Q: How does a nanobody grip a mostly helical patch where alanines and leucines lie among charged and polar side chains? The target is a histidine phosphatase family protein from a Chitinophagaceae bacterium.

Target sequence: MKYAISFCFCLMLLGVKAQTTTIILLRHAEKDTTQQTAMMKANPPLTAAGELRASKLLTVLKAYRPDIIYSTNFTRTKATVTPLAQKFNKEIQLYDAKDLVKFAAELEAQKGKTMVVAGHSNTTPALVNLLIKQTKYKDLPDSIYNKFWIVTITNGVATEQVVEY

Starting nanobody: QVQLVESGGGLVQPGGSLRLSCAASGITNSYYVIGWYRQAPGKQRELVARSNSFGITRYADSVKGRFTISRDNDKSTVYLQMNSLKPEDTAVYYCNIVRFGSGGSSYQSSWGQGTQVTVSS

Structure prediction before any mutation:
Amino acid sequence: MKYAISFCFCLMLLGVKAQTTTIILLRHAEKDTTQQTAMMKANPPLTAAGELRASKLLTVLKAYRPDIIYSTNFTRTKATVTPLAQKFNKEIQLYDAKDLVKFAAELEAQKGKTMVVAGHSNTTPALVNLLIKQTKYKDLPDSIYNKFWIVTITNGVATEQVVEY
Amino acid sequence: QVQLVESGGGLVQPGGSLRLSCAASGITNSYYVIGWYRQAPGKQRELVARSNSFGITRYADSVKGRFTISRDNDKSTVYLQMNSLKPEDTAVYYCNIVRFGSGGSSYQSSWGQGTQVTVSS
């Protein structure tokens, strides 16, 4: 009786420890600032260099299999994750960067999943801070396109790393 | 070093077709973006069509549905098939490649010398 209860408790603890949520957060790749129309200036596409960087994600993220790929509704953010979305046959899911608190809660609720999130120089580090529950990261400088965060959440404890690529 | 040689330009009547070729040599990178740009007199150079190493393409709105970019990886050649040509397609067409430099932290961009396309009745 006494050891049977302890045995069941150990099995339940092993099951609980198996879940890790992985969130890969990145700013869109290099945008084209040479566009002439007001529409294209407000929603610029990637440059050729930006398209090359988007393709590089396939190599640098080769150890990961995304369950969900998120983007804001901009040409540059969607294009940055399009190579990943095509590789894994995923539809890009849109999120609203105006309510990052709500989105962070949505990401945290997706237990045990691997998710990729494309955002912007200000919203991406802000979302990382919400996930790690710290005010640690500032906005990325406009010239920095070569960094992403990996946030892992296990038993409600988040850790993060910054990767250059 | 990477060298790009364009060919296939010429004079054609409106509604006609041309196929441009860009023979690329010296590419050692696993990943690159290659494509076509054009420049008409007095205008800035503009994108026509680009493709990455995985076949993901981008077209200018003005050529979408009329032009097709394609590649022959065995010959390191990229093509631009131009159909339903219009006088406003008249320009010098340039091949361009973008790739990472040594170490992967910088970009290198190479251009061909260009090939003239003239669409005139």
């Amino acid at each position: 009786m006494k050891y049977a209860i302890s045995f069941c408790f150990c099995l339940m603890l092993l099951g609980v420890k198996a879940q890790t949520t992985t969130i890969i957060l990145l700013r869109h790749a290099e945008k084209d600032t040479t566009q002439q129309t007001a529409m294209m200036k407000a929603n610029p596409p990637l440059t050729a260099a930006g398209e090359l960087r988007a393709s590089k994600l396939l190599t640098v993220l080769k150890a990961y299999r995304p369950d969900i790929i998120y983007s804001t509704n901009f040409t540059r953010t969607k294009a940055t994750v399009t190579p990943l979305a095509q590789k894994f046959n995923k539809e890009i899911q849109l999120y609203d960067a105006k309510d990052l608190v709500k989105f962070a809660a949505e990401l945290e609720a997706q237990k045990g999943k691997t998710m990729v999130v494309a955002g912007h120089s200000n919203t991406t580090p802000a979302l990382v801070n919400l996930l790690i529950k710290q005010t640690k990261y500032k906005d990325l400088p406009d010239s920095i396109y070569n960094k992403f965060w990996i946030v892992t959440i296990t038993n409600g404890v988040a850790t993060e790393q910054v990767v250059e690529y | 070093q990477v060298q790009l040689v364009e060919s296939g330009g010429g004079l054609v009547q409106p509604g006609g077709s041309l196929r441009l070729s860009c023979a690329a040599s010296g590419i050692t990178n696993s990943y690159y973006v290659i494509g076509w740009y054009r420049q008409a007199p007095g205008k800035q150079r503009e994108l026509v069509a680009r493709s990455n190493s995985f076949g993901i393409t981008r077209y200018a709105d003005s050529v979408k549905g009329r032009f097709t970019i394609s590649r022959d990886n065995d010959k390191s050649t990229v093509y631009l098939q131009m159909n339903s040509l219009k006088p406003e397609d008249t320009a010098v067409y340039y091949c361009n490649i973008v790739r990472f430099g040594s170490g992967g932290s910088s970009y290198q961009s190479s251009w061909g010398q260009g090939t003239q396309v003239t669409v005139s009745s």

A: It has to cover the nonpolar surface without stranding polar groups away from water or a partner. Every structure here, and every verdict on whether binding rises, falls or holds, is computed rather than measured. Numbering runs sequentially along each chain, not by an antibody scheme.

Q: In CDR1, binder Tyr31 rests on target Thr59 and hydrogen-bonds to it. What does Y31W do?

A: The modelled interaction gets weaker. Trp31 keeps the hydrogen bond but loses the packing, perhaps because the larger ring fits less snugly.

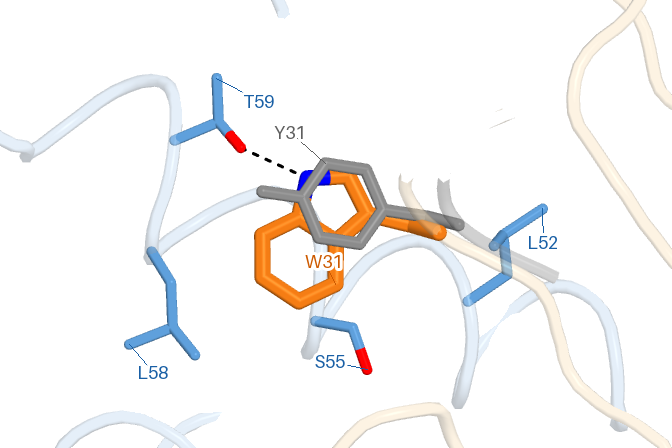
Y31W near target Leu52, Ser55, Leu58 and Thr59, with the old side chain gray, the new one orange and target residues blue. Only one of the repeated predictions is pictured each time, with dashes for its possible hydrogen bonds; the discussion ignores those that don't recur across predictions.

Q: And Y31R+F100I? Besides the Thr59 contact, this involves CDR3's Phe100, which lies across target Leu52, Arg53 and Lys56.

A: This mutant scores below the start. Arg31 bonds to target Thr59 and reaches Leu58, but Ile100 misses Arg53, and binder Val33 and Ile56 lose contacts too. Either mutation could be responsible.

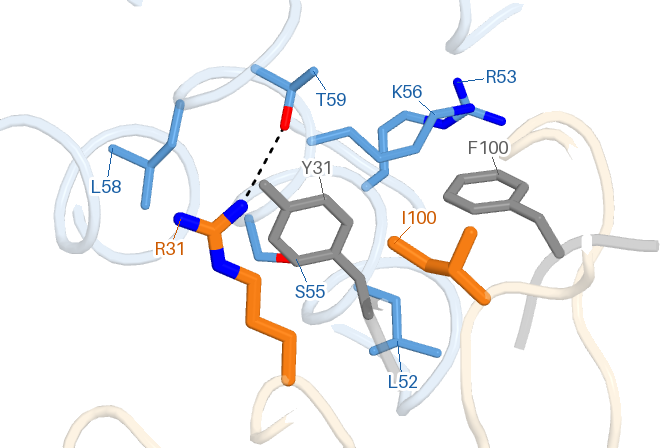
Y31R+F100I, with target Leu52, Arg53, Lys56, Leu58 and Thr59.

Q: CDR2's Phe54 touches target Ser55 and Leu58, and CDR3's Val98 covers target Ala48 and Ala49. How does F54V+V98L fare?

A: The predicted effect is positive, making this the current lead. Leu98 adds target Leu52, while Val54 only grazes the surface and binder Arg50 loses its salt bridge to target Glu51. Extra nonpolar contact or shedding a bulky ring may outweigh the losses.

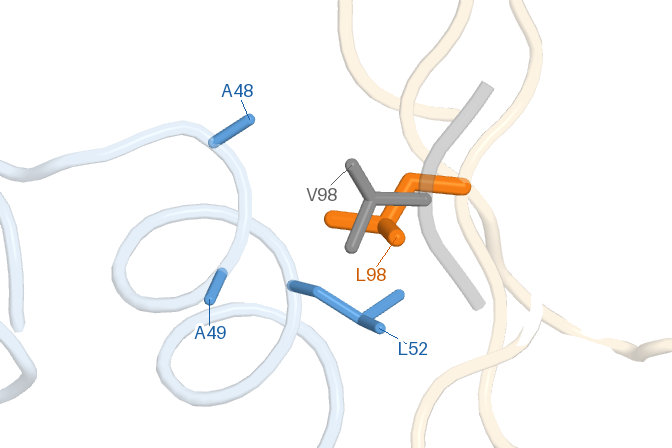
V98L beside target Ala48, Ala49 and Leu52.

Q: What about R50E+I56L in CDR2? Arg50 hydrogen-bonds to the backbone of target Leu46 and leans on Ala48; Ile56 sits against target Thr82, Pro83 and Gln86.

A: It scores far below the current lead, and no reliable binding arrangement emerges. A glutamate plausibly forfeits the backbone bond and repels target Glu51, though Leu56 may share the blame.

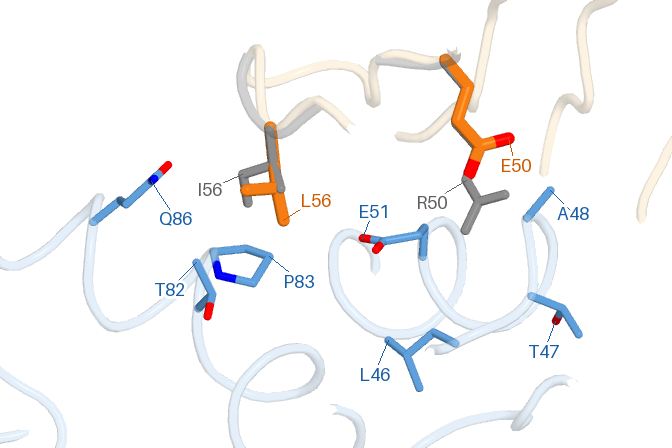
R50E+I56L laid onto the earlier pose, with target Leu46, Ala48, Glu51, Thr82, Pro83 and Gln86.

Q: Suppose F100L alone replaces the ring spanning target Leu52, Arg53 and Lys56?

A: The modelled interaction gets much weaker. Leu100 loses Arg53, and binder Tyr31 slips off target Leu52 and Lys56, although Arg50 regains its salt bridge. A broad aromatic face probably covers the long arginine and lysine side chains better than a branched one.

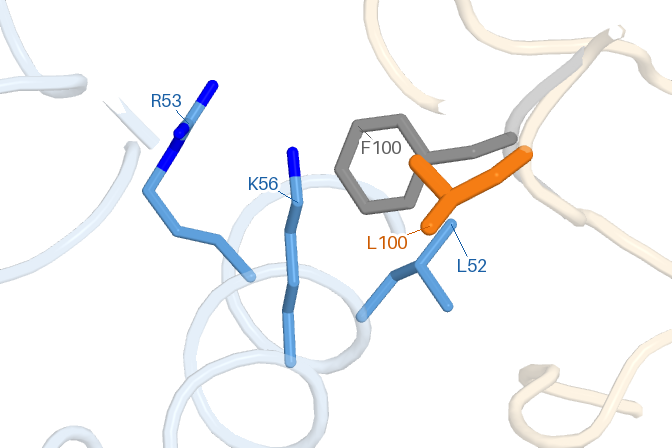
F100L against target Leu52, Arg53 and Lys56.

Q: CDR3's Tyr107 hydrogen-bonds to target Glu30 and Arg53 and covers Ala49 and Leu52. What follows from Y107I?

A: Predicted binding is about the same, so the current lead stays. Ile107 retains the nonpolar contacts without the hydrogen bonds, suggesting those bonds offer little over bonding to water.

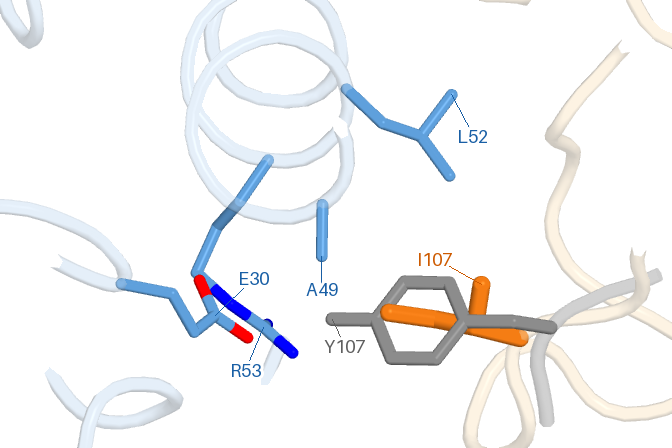
Y107I with target Glu30, Ala49, Leu52 and Arg53.

Q: In the current lead, Tyr31 lies against target Leu52, Ser55 and Lys56. How about Y31I?

A: It is computed to be favorable and is carried forward. Of those contacts, Ile31 keeps only Ser55, so they do not explain the gain.

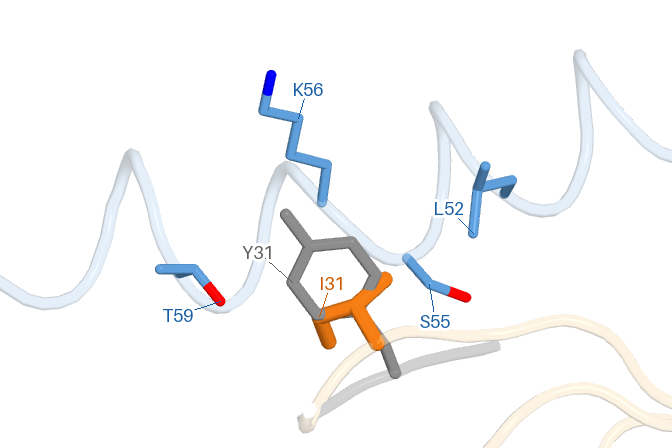
Y31I near target Leu52, Ser55, Lys56 and Thr59.

Q: The backbone of CDR3's Gly104 hydrogen-bonds to target Lys56. What does G104P do?

A: The mutant scores level with the current lead and is set aside. The backbone bond moves to target Arg53, while binder Ile31 and Val54 pick up target Lys56 and Leu58, respectively. The stiffer loop may simply trade comparable contacts.

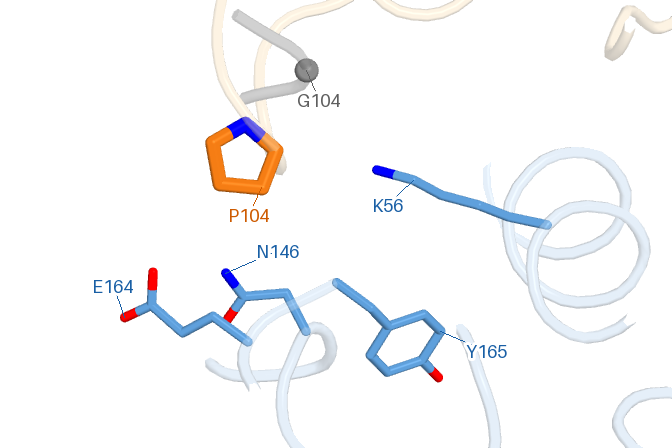
G104P, with the old binder laid onto the new pose, and target Lys56, Asn146, Glu164 and Tyr165.

Q: And L98V+Y107I? Binder Leu98 covers target Ala48, Ala49 and Leu52; Tyr107 shares the latter two and bonds to Glu30 and Arg53.

A: The modelled interaction gets stronger, and both mutations enter the current lead. Val98 takes Ala48, leaving Ala49 and Leu52 to Ile107, and binder Val54 settles onto target Leu58. The smaller pair may crowd each other less. Y107I alone is neutral in an earlier background, but no mutant isolates L98V.

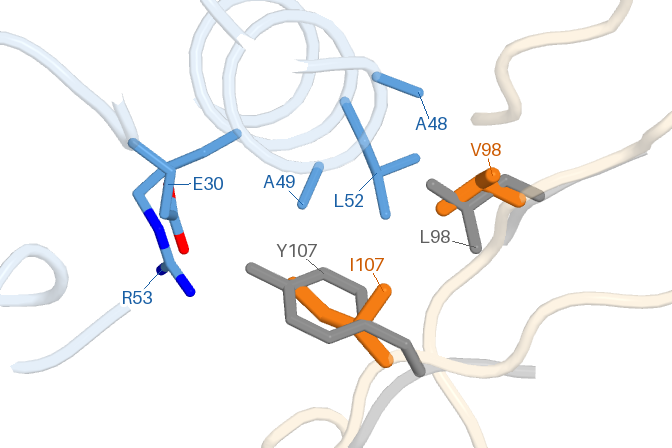
L98V+Y107I with target Glu30, Ala48, Ala49, Leu52 and Arg53.

Q: Binder Tyr32 just brushes target Leu52, and binder Ser105 has no lasting contact. What comes of Y32N+S105T?

A: The predicted effect is neutral, and neither is kept. Asn32 and Thr105 remain just as peripheral, which likely explains it.

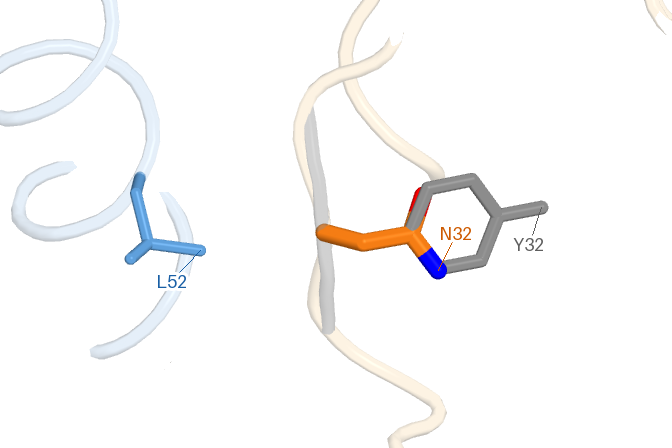
Y32N beside target Leu52.

Q: CDR3's Arg99 also skims target Leu52. What about R99Y?

A: Computed binding hardly moves, so Arg99 stays. Tyr99 makes the same glancing contact, suggesting that neither charge nor ring matters much here.

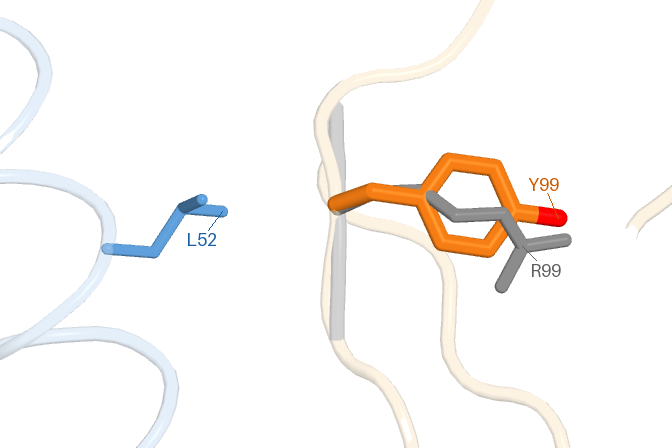
R99Y beside target Leu52.

Q: How does Y32F+I56Y fare, given binder Tyr32's light touch on target Leu52 and Ile56's seat on target Thr82, Pro83 and Gln86?

A: The predicted effect is negative. Phe32 still grazes Leu52, but Tyr56 holds only Thr82. That points to the ring at 56 fitting poorly, though the mutations are not separated.

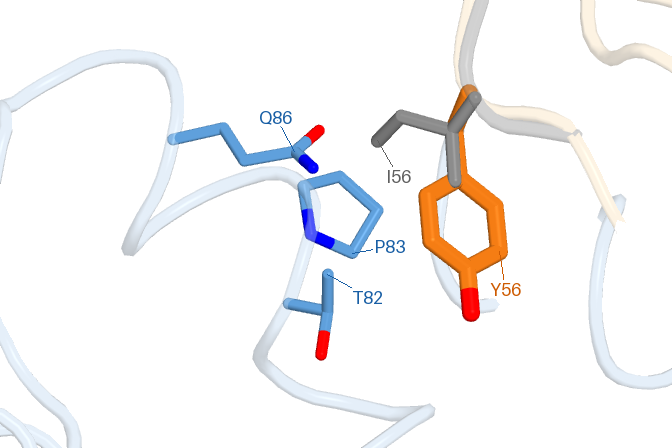
I56Y with target Thr82, Pro83 and Gln86.

Q: CDR1's Val33 meets target Glu51 and Leu52, and binder Val98 meets target Ala48. What happens with V33Y+V98F?

A: It is computed to be strongly unfavorable. The nanobody docks differently, with Tyr33 bonding to target Glu51 and touching Thr82, and Phe98 landing on Thr82 and Gln86. Presumably the original fit lacks room for one or both rings.

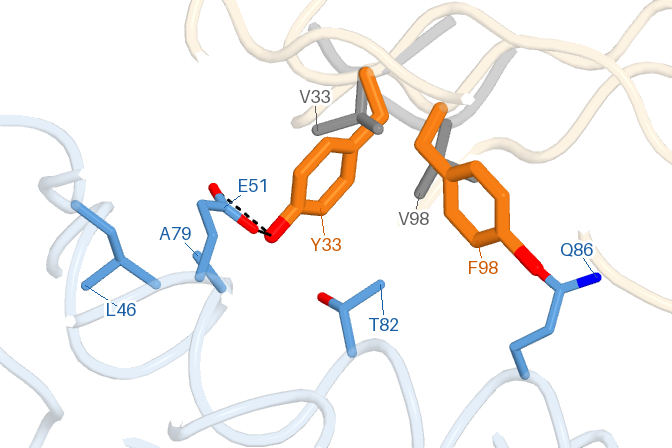
V33Y+V98F, with the old binder laid onto the new pose, and target Leu46, Glu51, Ala79, Thr82 and Gln86.

Q: And I31N+I34M? Binder Ile31 rests on target Ser55, while binder Ile34 has no consistent target partner.

A: It scores about even with the current lead, which stands. Asn31 merely brushes target Leu52, and Met34 stays out of contact, so packing on Ser55 appears dispensable.

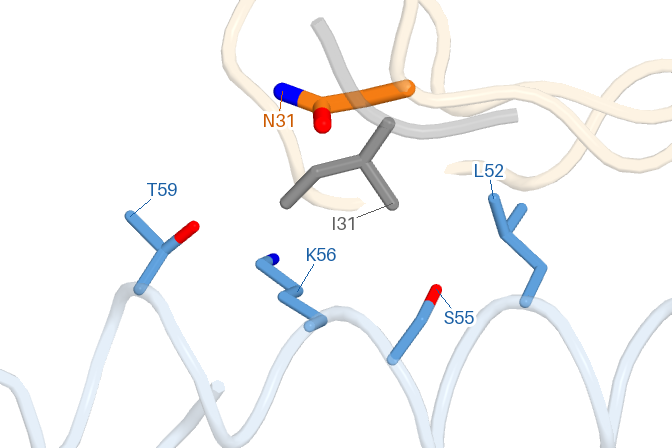
I31N near target Leu52, Ser55, Lys56 and Thr59.

Q: What does G104T do at the glycine whose backbone bonds to target Lys56?

A: The modelled interaction is essentially unchanged, and glycine stays. Thr104 makes no persistent contact, implying that the bond contributes little.

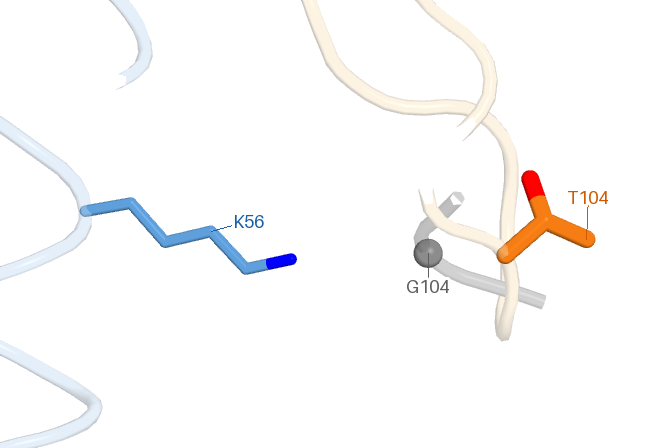
G104T with target Lys56.

Q: CDR2's Asn52 hydrogen-bonds to target Ser55. What if N52T+G104T changes it along with that same glycine?

A: The predicted effect is negligible, and the pair is not adopted. Both hydrogen bonds vanish, and Thr52 only skims target Glu51 and Ser55. Binder Arg50 gains packing against Glu51, which may compensate, or the bonds may be worth little.

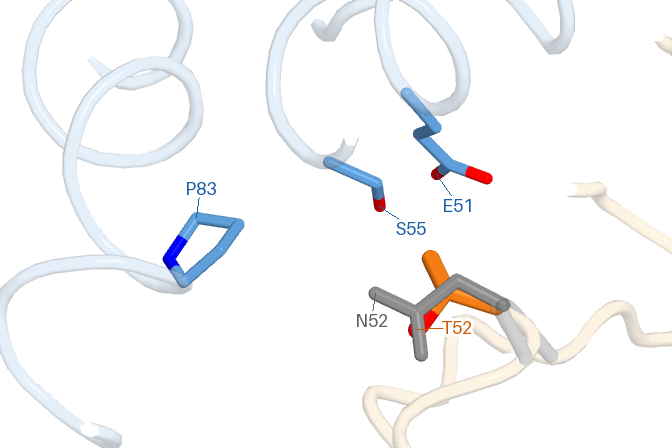
N52T near target Glu51, Ser55 and Pro83.

Q: Which design comes out best overall?

A: The one carrying Y31I+F54V+Y107I, with position 98 back at valine. It scores far above the start, and its interface is predicted with confidence.

Final nanobody: QVQLVESGGGLVQPGGSLRLSCAASGITNSIYVIGWYRQAPGKQRELVARSNSVGITRYADSVKGRFTISRDNDKSTVYLQMNSLKPEDTAVYYCNIVRFGSGGSSIQSSWGQGTQVTVSS

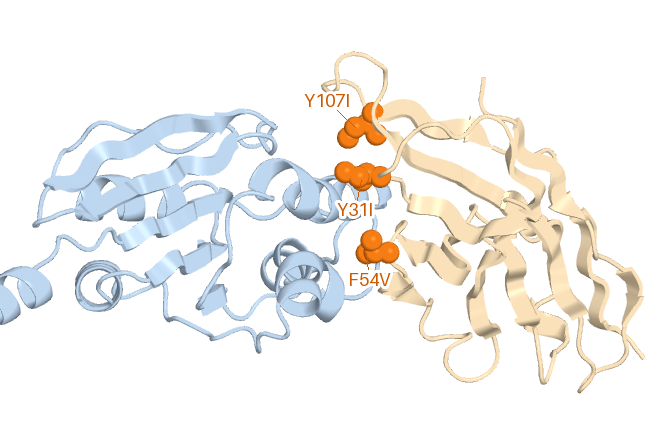
The final complex, with the target pale blue, the binder pale orange and side chains that differ from the start as orange spheres.

Q: So what does this target want from a binder?

A: The predictions favor compact nonpolar side chains around an aromatic anchor. Binder Phe100, across target Leu52, Arg53 and Lys56, has the clearest support. Binder Val33, Val98 and Ile107 cover the target's Ala48, Ala49 and Leu52 patch, Val54 meets target Leu58, and Ile56 fits target Thr82, Pro83 and Gln86. Binder Arg50 supplies a backbone hydrogen bond to Leu46 and a salt bridge to Glu51, though its importance, like that of most of those nonpolar residues, is inferred from paired mutations.

At binder position 31, the predictions prefer isoleucine to a large ring, while 32, 99 and 104 tolerate change, and the hydrogen bonds from 52, 104 and 107 look optional. They disfavor replacing Phe100 with a branched side chain and, on the evidence of pairs, reversing the charge at 50 or putting rings at 33, 56 and 98.